Biochemist: How does this 76-residue minibinder sit on its target, the PTS transporter subunit EIIB from Schaalia sp. 19OD2882?

Starting design: SEKEEILEVLKDLIEKLEKIKEEEFEKIIDEKIKKHKGNKMATAVLKDVKSIVKELDAKDALIMIKAMYKAVKNAN

Target: MAMAFVDALGGPKNLEDVEPCVLRIRVEVADPALVDEKGLRITGVLAVVRSRSIVQVVAGPPSDGIAEEMIALLERAGQEGAQESGRWTRTQECLPLSSADTGPS

Predicted structure:
């Protein structure tokens, strides 16, 4: 799934940022014209929404695992171009929190 | 129950998004964040919806929020 997203988003060089956001993956692309929206609408994807250079994919709870795989693919592909250590790895601001019953209810 | 709380919140926001002006909708989100602060995933989702409605028009925001509802409903 992650490889299909990278390809549909215009390939690894077109992905500027990948961020898991709770139930969705937020991707910033360099050139929005390269995005193949139909390629993103595969099994497990509930919606795709685009705004300027931001493409958001609602994949539900698997979103953070998919985003991690996408980041790994970007690191491998970007080693020749501009990739430095870890810059394109995940951000943690939108990761789902397992907030079991910390309170009484 | 946490899942059901998130579903209830998202369903209410979906129903209201088409009918309510953006400014009023954001106030409703803020009220729900306070009401649901004991559920960290619900508050994270609410904050995310607030960001979504600021970046997208109502039509695209509705599409995304409906998808988030389905995603939570299908999760275990």
């Amino acid at each position: 799934m992650a490889m299909a997203f990278v390809d549909a988003l215009g390939g690894p060089k077109n992905l500027e940022d990948v961020e898991p956001c709770v139930l969705r993956i937020r991707v910033e692309v360099a050139d929005p014209a390269l995005v193949d929206e139909k390629g993103l609408r595969i099994t497990g994807v509930l919606a795709v929404v685009r705004s300027r250079s931001i493409v958001q994919v609602v994949a539900g709870p698997p979103s953070d695992g998919i985003a991690e795989e996408m980041i790994a693919l970007l690191e491998r592909a970007g080693q020749e171009g501009a990739q430095e250590s870890g810059r394109w790895t995940r951000t943690q601001e939108c990761l789902p929190l397992s907030s079991a019953d910390t309170g009484p209810s | 129950s946490e899942k059901e709380e998130i579903l209830e919140v998202l369903k209410d926001l979906i129903e209201k998004l088409e009918k309510i002006k953006e400014e009023e909708f954001e106030k409703i989100i803020d009220e729900k964040i306070k009401k649901h602060k004991g559920n960290k995933m619900a508050t994270a989702v609410l904050k995310d919806v607030k960001s979504i409605v600021k970046e997208l028009d109502a039509k695209d925001a509705l599409i995304m929020i409906k998808a988030m509802y389905k995603a939570v409903k299908n999760a275990n």

Structural biologist: Every structure here is computed, and every verdict on binding rests on a predicted interface, not a measurement. Binder helices 3 and 4 lie against the target's strands and adjoining loops. From helix 3, D48 forms a salt bridge with target R24, and I52 leans on that arginine. From helix 4, M64, A67 and M68 cover a largely hydrophobic target surface including L23, L46, A47, V49 and V58.

Biochemist: Is the candidate with binder substitutions D48W and I63W predicted to be better?

Structural biologist: No, predicted far worse. D48 pairs with target R24, while I63 grazes target A47 and V49. The tryptophans remove that charge pairing and may crowd the interface, but no reliable pose emerges to show it.

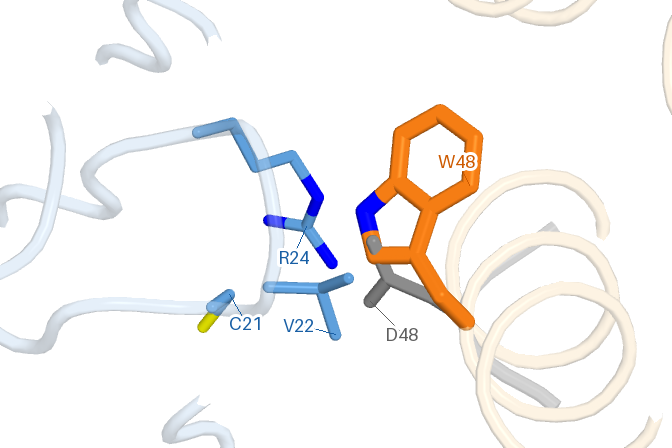
D48W overlaid on the earlier pose near target C21, V22 and R24, with the old side chain gray, the new orange and target residues blue. The close-ups each come from a single predicted structure, whose polar contacts are dashed; the discussion ignores those that don't recur across predictions.

Biochemist: Is the binder expected to be worse after M68D and A71K?

Structural biologist: Yes, far worse, with no dependable placement. M68 rests against target L23, and A71 skims target L46, G60 and P61. Charges probably suit these nonpolar surroundings poorly, since burying them means shedding water.

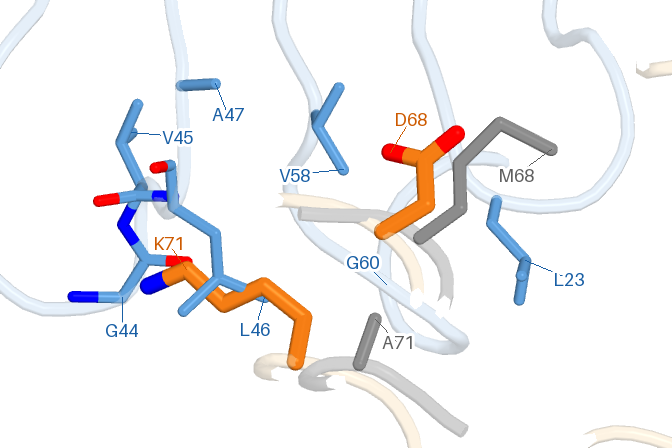
A71K and M68D overlaid on the earlier pose near target L23, L46, V58 and G60.

Biochemist: Does K40T with D60M improve predicted binding?

Structural biologist: No, it is a regression. K40 brushes target L97 and S99, and D60 meets target V49. Methionine might seem a natural neighbour for valine, but the candidate's placement is uncertain and the loss unexplained.

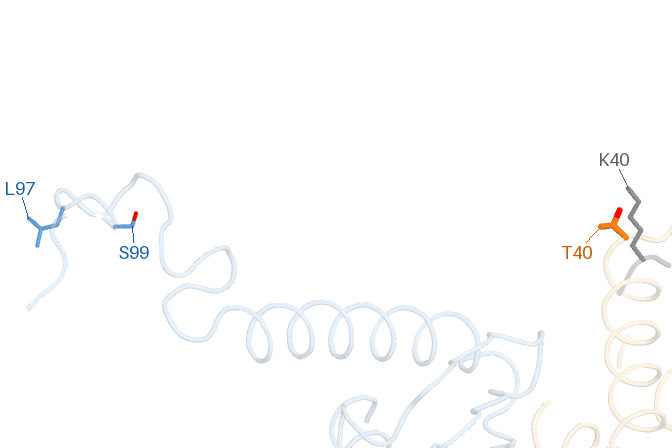
K40T beside target L97 and S99.

Biochemist: Do A67R and M68F make the better binder?

Structural biologist: No, the prediction is far worse. A67 nestles among target L46, A47 and V58, and M68 contacts target L23. No trustworthy pose results; arginine plausibly brings too much bulk and charge, though phenylalanine may contribute.

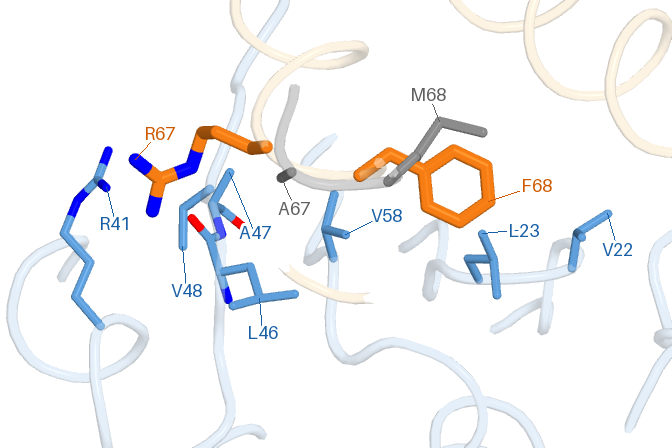
A67R and M68F overlaid on the earlier pose near target L23, L46, A47 and V58.

Biochemist: Is predicted binding worse when A67R comes with V45N?

Structural biologist: Yes, far worse, again without a settled pose. Suspicion of arginine grows, but asparagine also puts a polar group where V45 lightly meets the target's hydrophobic V22 and L23.

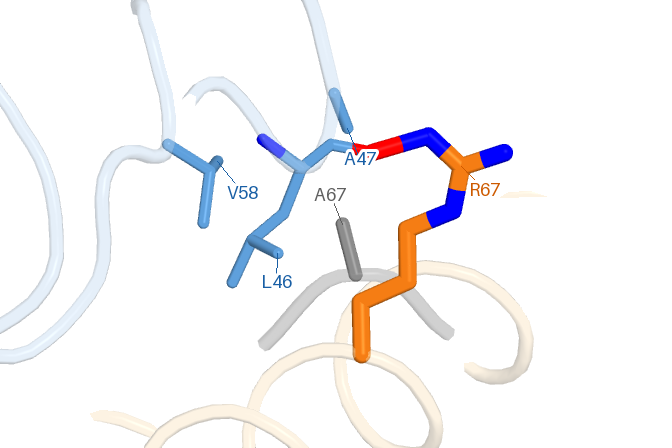
A67R beside target L46, A47 and V58.

Biochemist: Is D48E with I52H an improvement?

Structural biologist: No, a large predicted regression. Both original residues engage target R24. Glutamate keeps the charge but reaches farther, and histidine is more polar than isoleucine. The fit around R24 may be exacting, although the new contacts are uncertain.

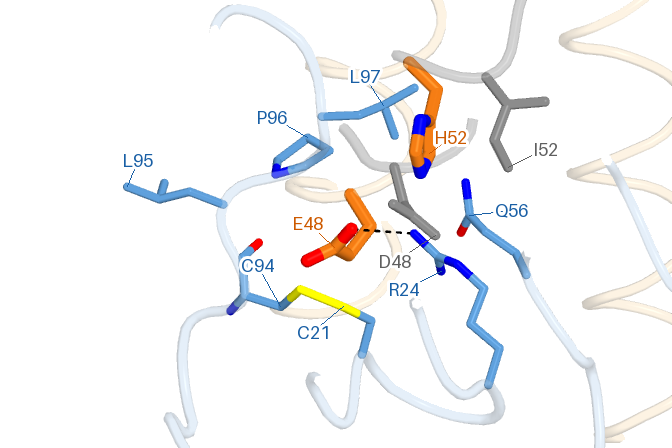
D48E and I52H near target C21, R24 and Q56.

Biochemist: Is the E55K and A67F candidate predicted to be better?

Structural biologist: No, far worse, and it cannot be placed reliably. E55 sits at the edge of target R26, which lysine could repel. Phenylalanine matches the hydrophobic target patch beneath A67, but may simply be too large.

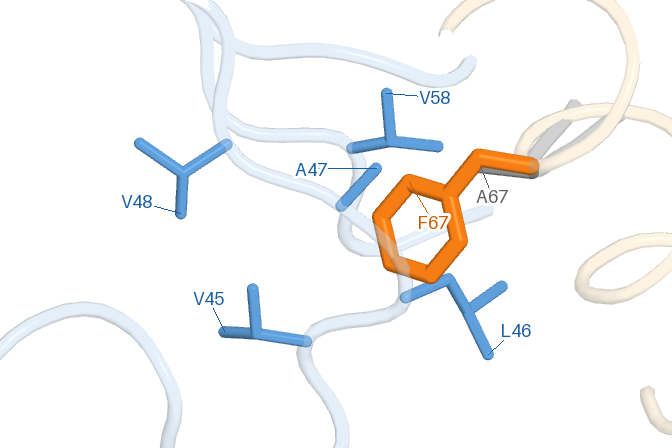
A67F overlaid on the earlier pose near target L46, A47 and V58.

Biochemist: Do V45I and A67G leave the binder worse than the starting design?

Structural biologist: No, it is predicted to bind far better and becomes the current lead. I45 presses against target L23, which valine only grazes, while G67 eases off target L46, A47 and V58. Binder D48, I63 and M64 gain packing against target V22, V49 and R24, respectively. Losing a methyl group may let the helices settle closer, but neither substitution is tested alone.

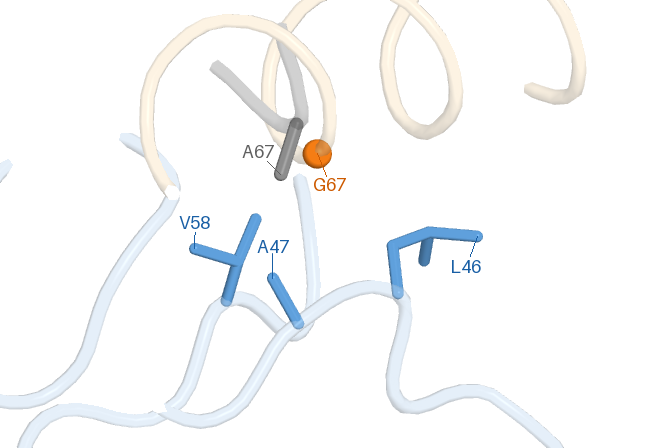
A67G beside target L46, A47 and V58.

Biochemist: Does A44H with E55M improve on the current lead?

Structural biologist: No, predicted binding regresses sharply. Histidine keeps alanine's contact with target V22. However, the lead's E55 forms a salt bridge with target R26, whereas methionine merely brushes target Q56. Binder A71 also loses its packing against target L46. The missing bridge is a likely contributor.

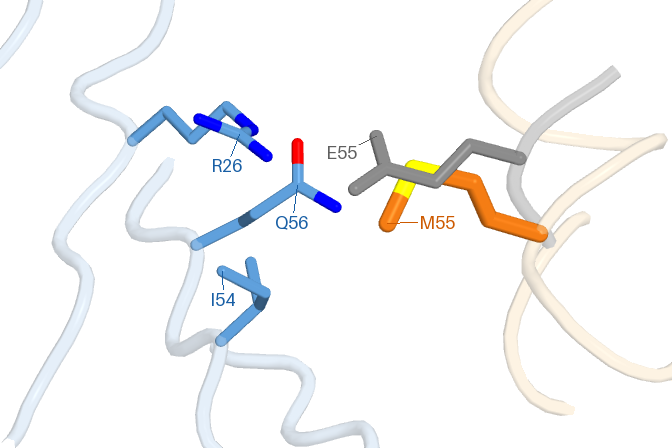
E55M near target R26, I54 and Q56.

Biochemist: Are V49I and M64L predicted to give a better binder?

Structural biologist: Yes, better, and both carry forward. Binder position 49 has no lasting target contact either way. L64 keeps methionine's contacts with target V49 and Q56 but drops R24. Less flexible leucine may fit more neatly, or isoleucine may steady the binder internally; the contacts don't decide it.

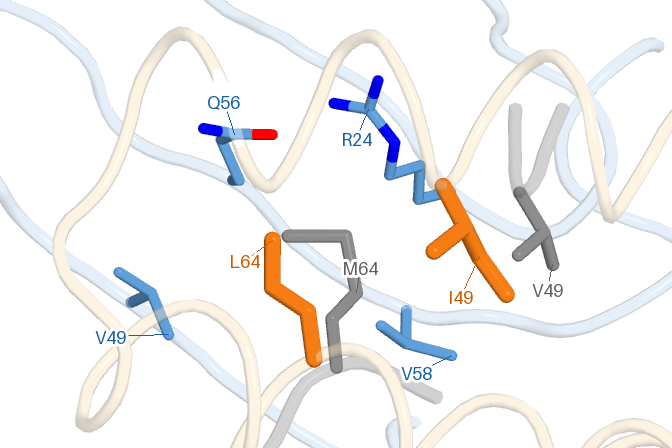
Binder M64L and V49I with target R24, V49, Q56 and V58.

Biochemist: Is the binder worse after E5R and A61S?

Structural biologist: Yes, it is modelled as worse. Neither position consistently touches the target, before or after, and binder S51 even gains a hydrogen bond to target R24. The contacts don't explain this result.

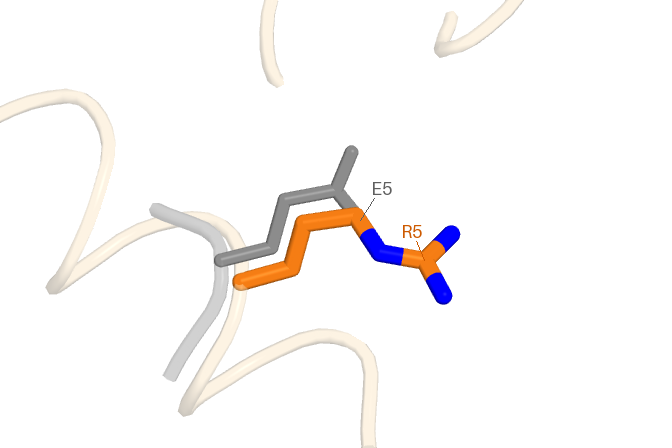
E5R, with no target residue close enough to draw.

Biochemist: Does the A44W and N74V candidate represent an improvement?

Structural biologist: No, a predicted regression. Tryptophan retains the contact with target V22 and adds L97, while valine loses asparagine's faint touch on target L46. Reaching more of the target evidently doesn't guarantee a gain.

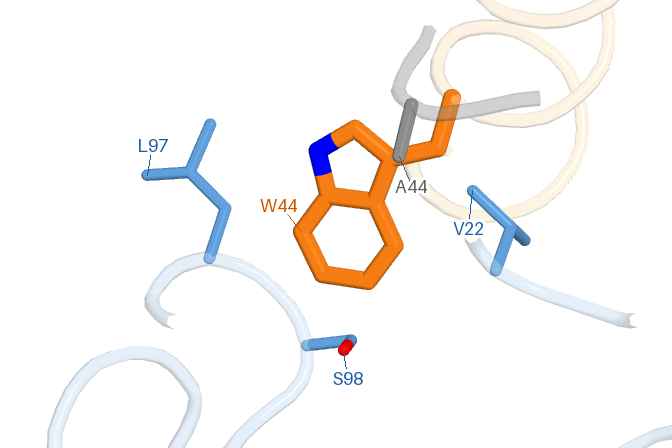
A44W near target V22, L97 and S98.

Biochemist: Is G67Y with A71P predicted to bind better?

Structural biologist: No, far worse, with no credible pose. Tyrosine adds bulk where glycine just clears target L46, A47 and V58. Proline replaces an alanine resting on target L46 and, lacking a backbone amide hydrogen, could distort helix 4.

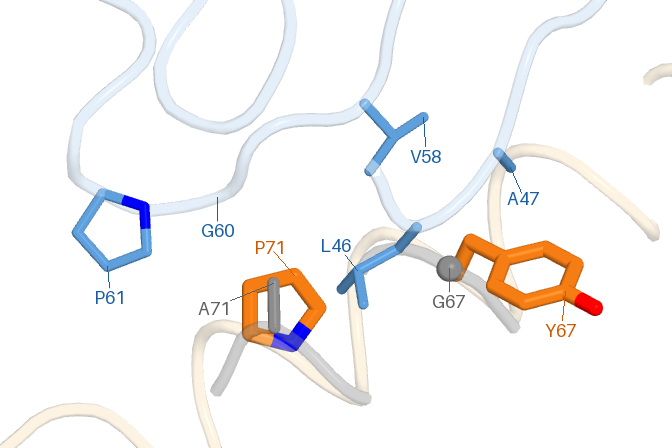
A71P and G67Y near target L46, A47, V58, G60 and P61.

Biochemist: Do D60E and L64M leave it worse than the current lead?

Structural biologist: Yes, computed binding is worse. Position 60 still meets target V49. Methionine adds target R24 and V58 to leucine's contacts, while binder M68 shifts from target V58 to R24. That fits a preference for leucine at 64, though both comparisons include another substitution.

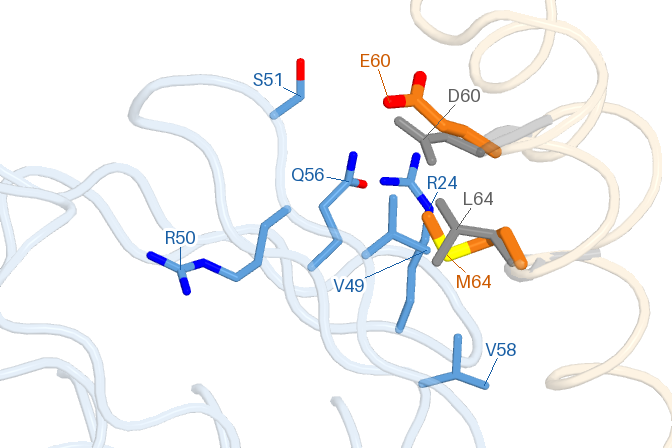
L64M and D60E near target R24, V49, Q56 and V58.

Biochemist: Do S51R and K70Q improve binding?

Structural biologist: Yes, a predicted improvement, making this the current lead. S51 only skims target R24, whereas arginine forms a salt bridge with target E19, despite nearing the positive R24 and R26. Glutamine preserves lysine's contact with target L46. The bridge plausibly outweighs the repulsion, though K70Q may also help.

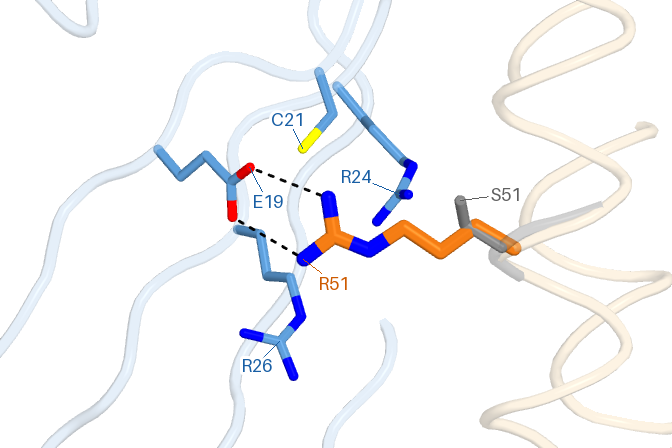
S51R near target E19, C21, R24 and R26.

Biochemist: Is the candidate with E23S and A44I the better binder?

Structural biologist: No, predicted comparable, so the lead stays. Binder position 23 has no persistent target contact in either form, and isoleucine at 44 meets target V22 just as alanine does.

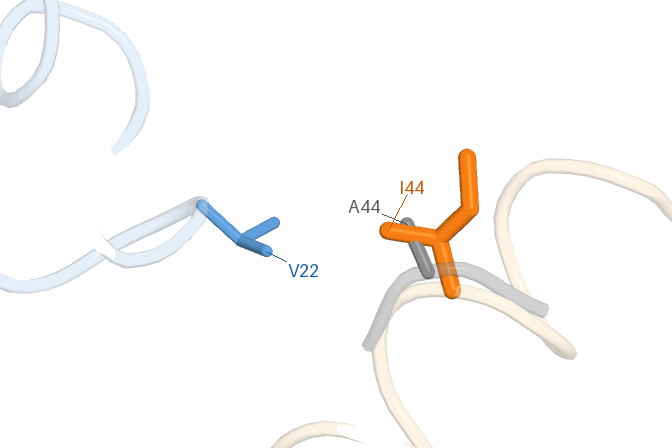
A44I beside target V22.

Biochemist: Which design is best overall?

Structural biologist: The one carrying V45I, V49I, S51R, M64L, A67G and K70Q. It is predicted to bind far better than the start, with a confidently modelled interface.

Final design: SEKEEILEVLKDLIEKLEKIKEEEFEKIIDEKIKKHKGNKMATAILKDIKRIVKELDAKDALILIKGMYQAVKNAN

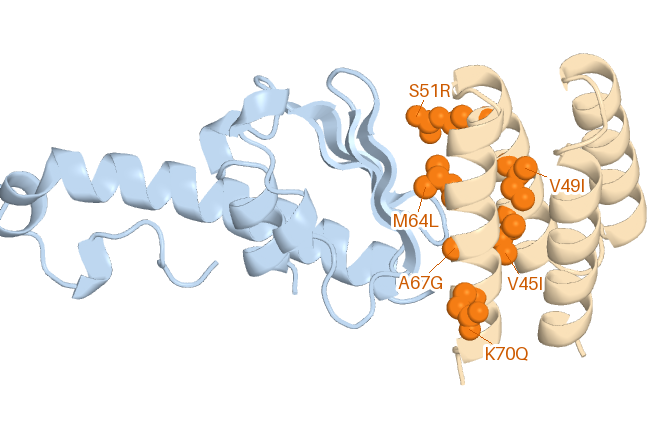
The final complex, with the target pale blue, the binder pale orange and side chains differing from the start as orange spheres.

Biochemist: What does this target want from a binder?

Structural biologist: The predictions favor complementary charges along helix 3: binder D48, R51 and E55 opposite target R24, E19 and R26, respectively. They also favor aliphatic packing, with I45 on target L23, I52 along target R24, I63 and L64 on target V49, and M68 across target L23 and V58. Where helix 4 crosses target L46, they favor small residues, glycine at 67 and alanine at 71.

They disfavor bulk at 67, charges at 68 and 71, proline within helix 4, and disturbing the acidic residues at 48 and 55. Because the substitutions come in pairs, each preference at a single position remains an inference.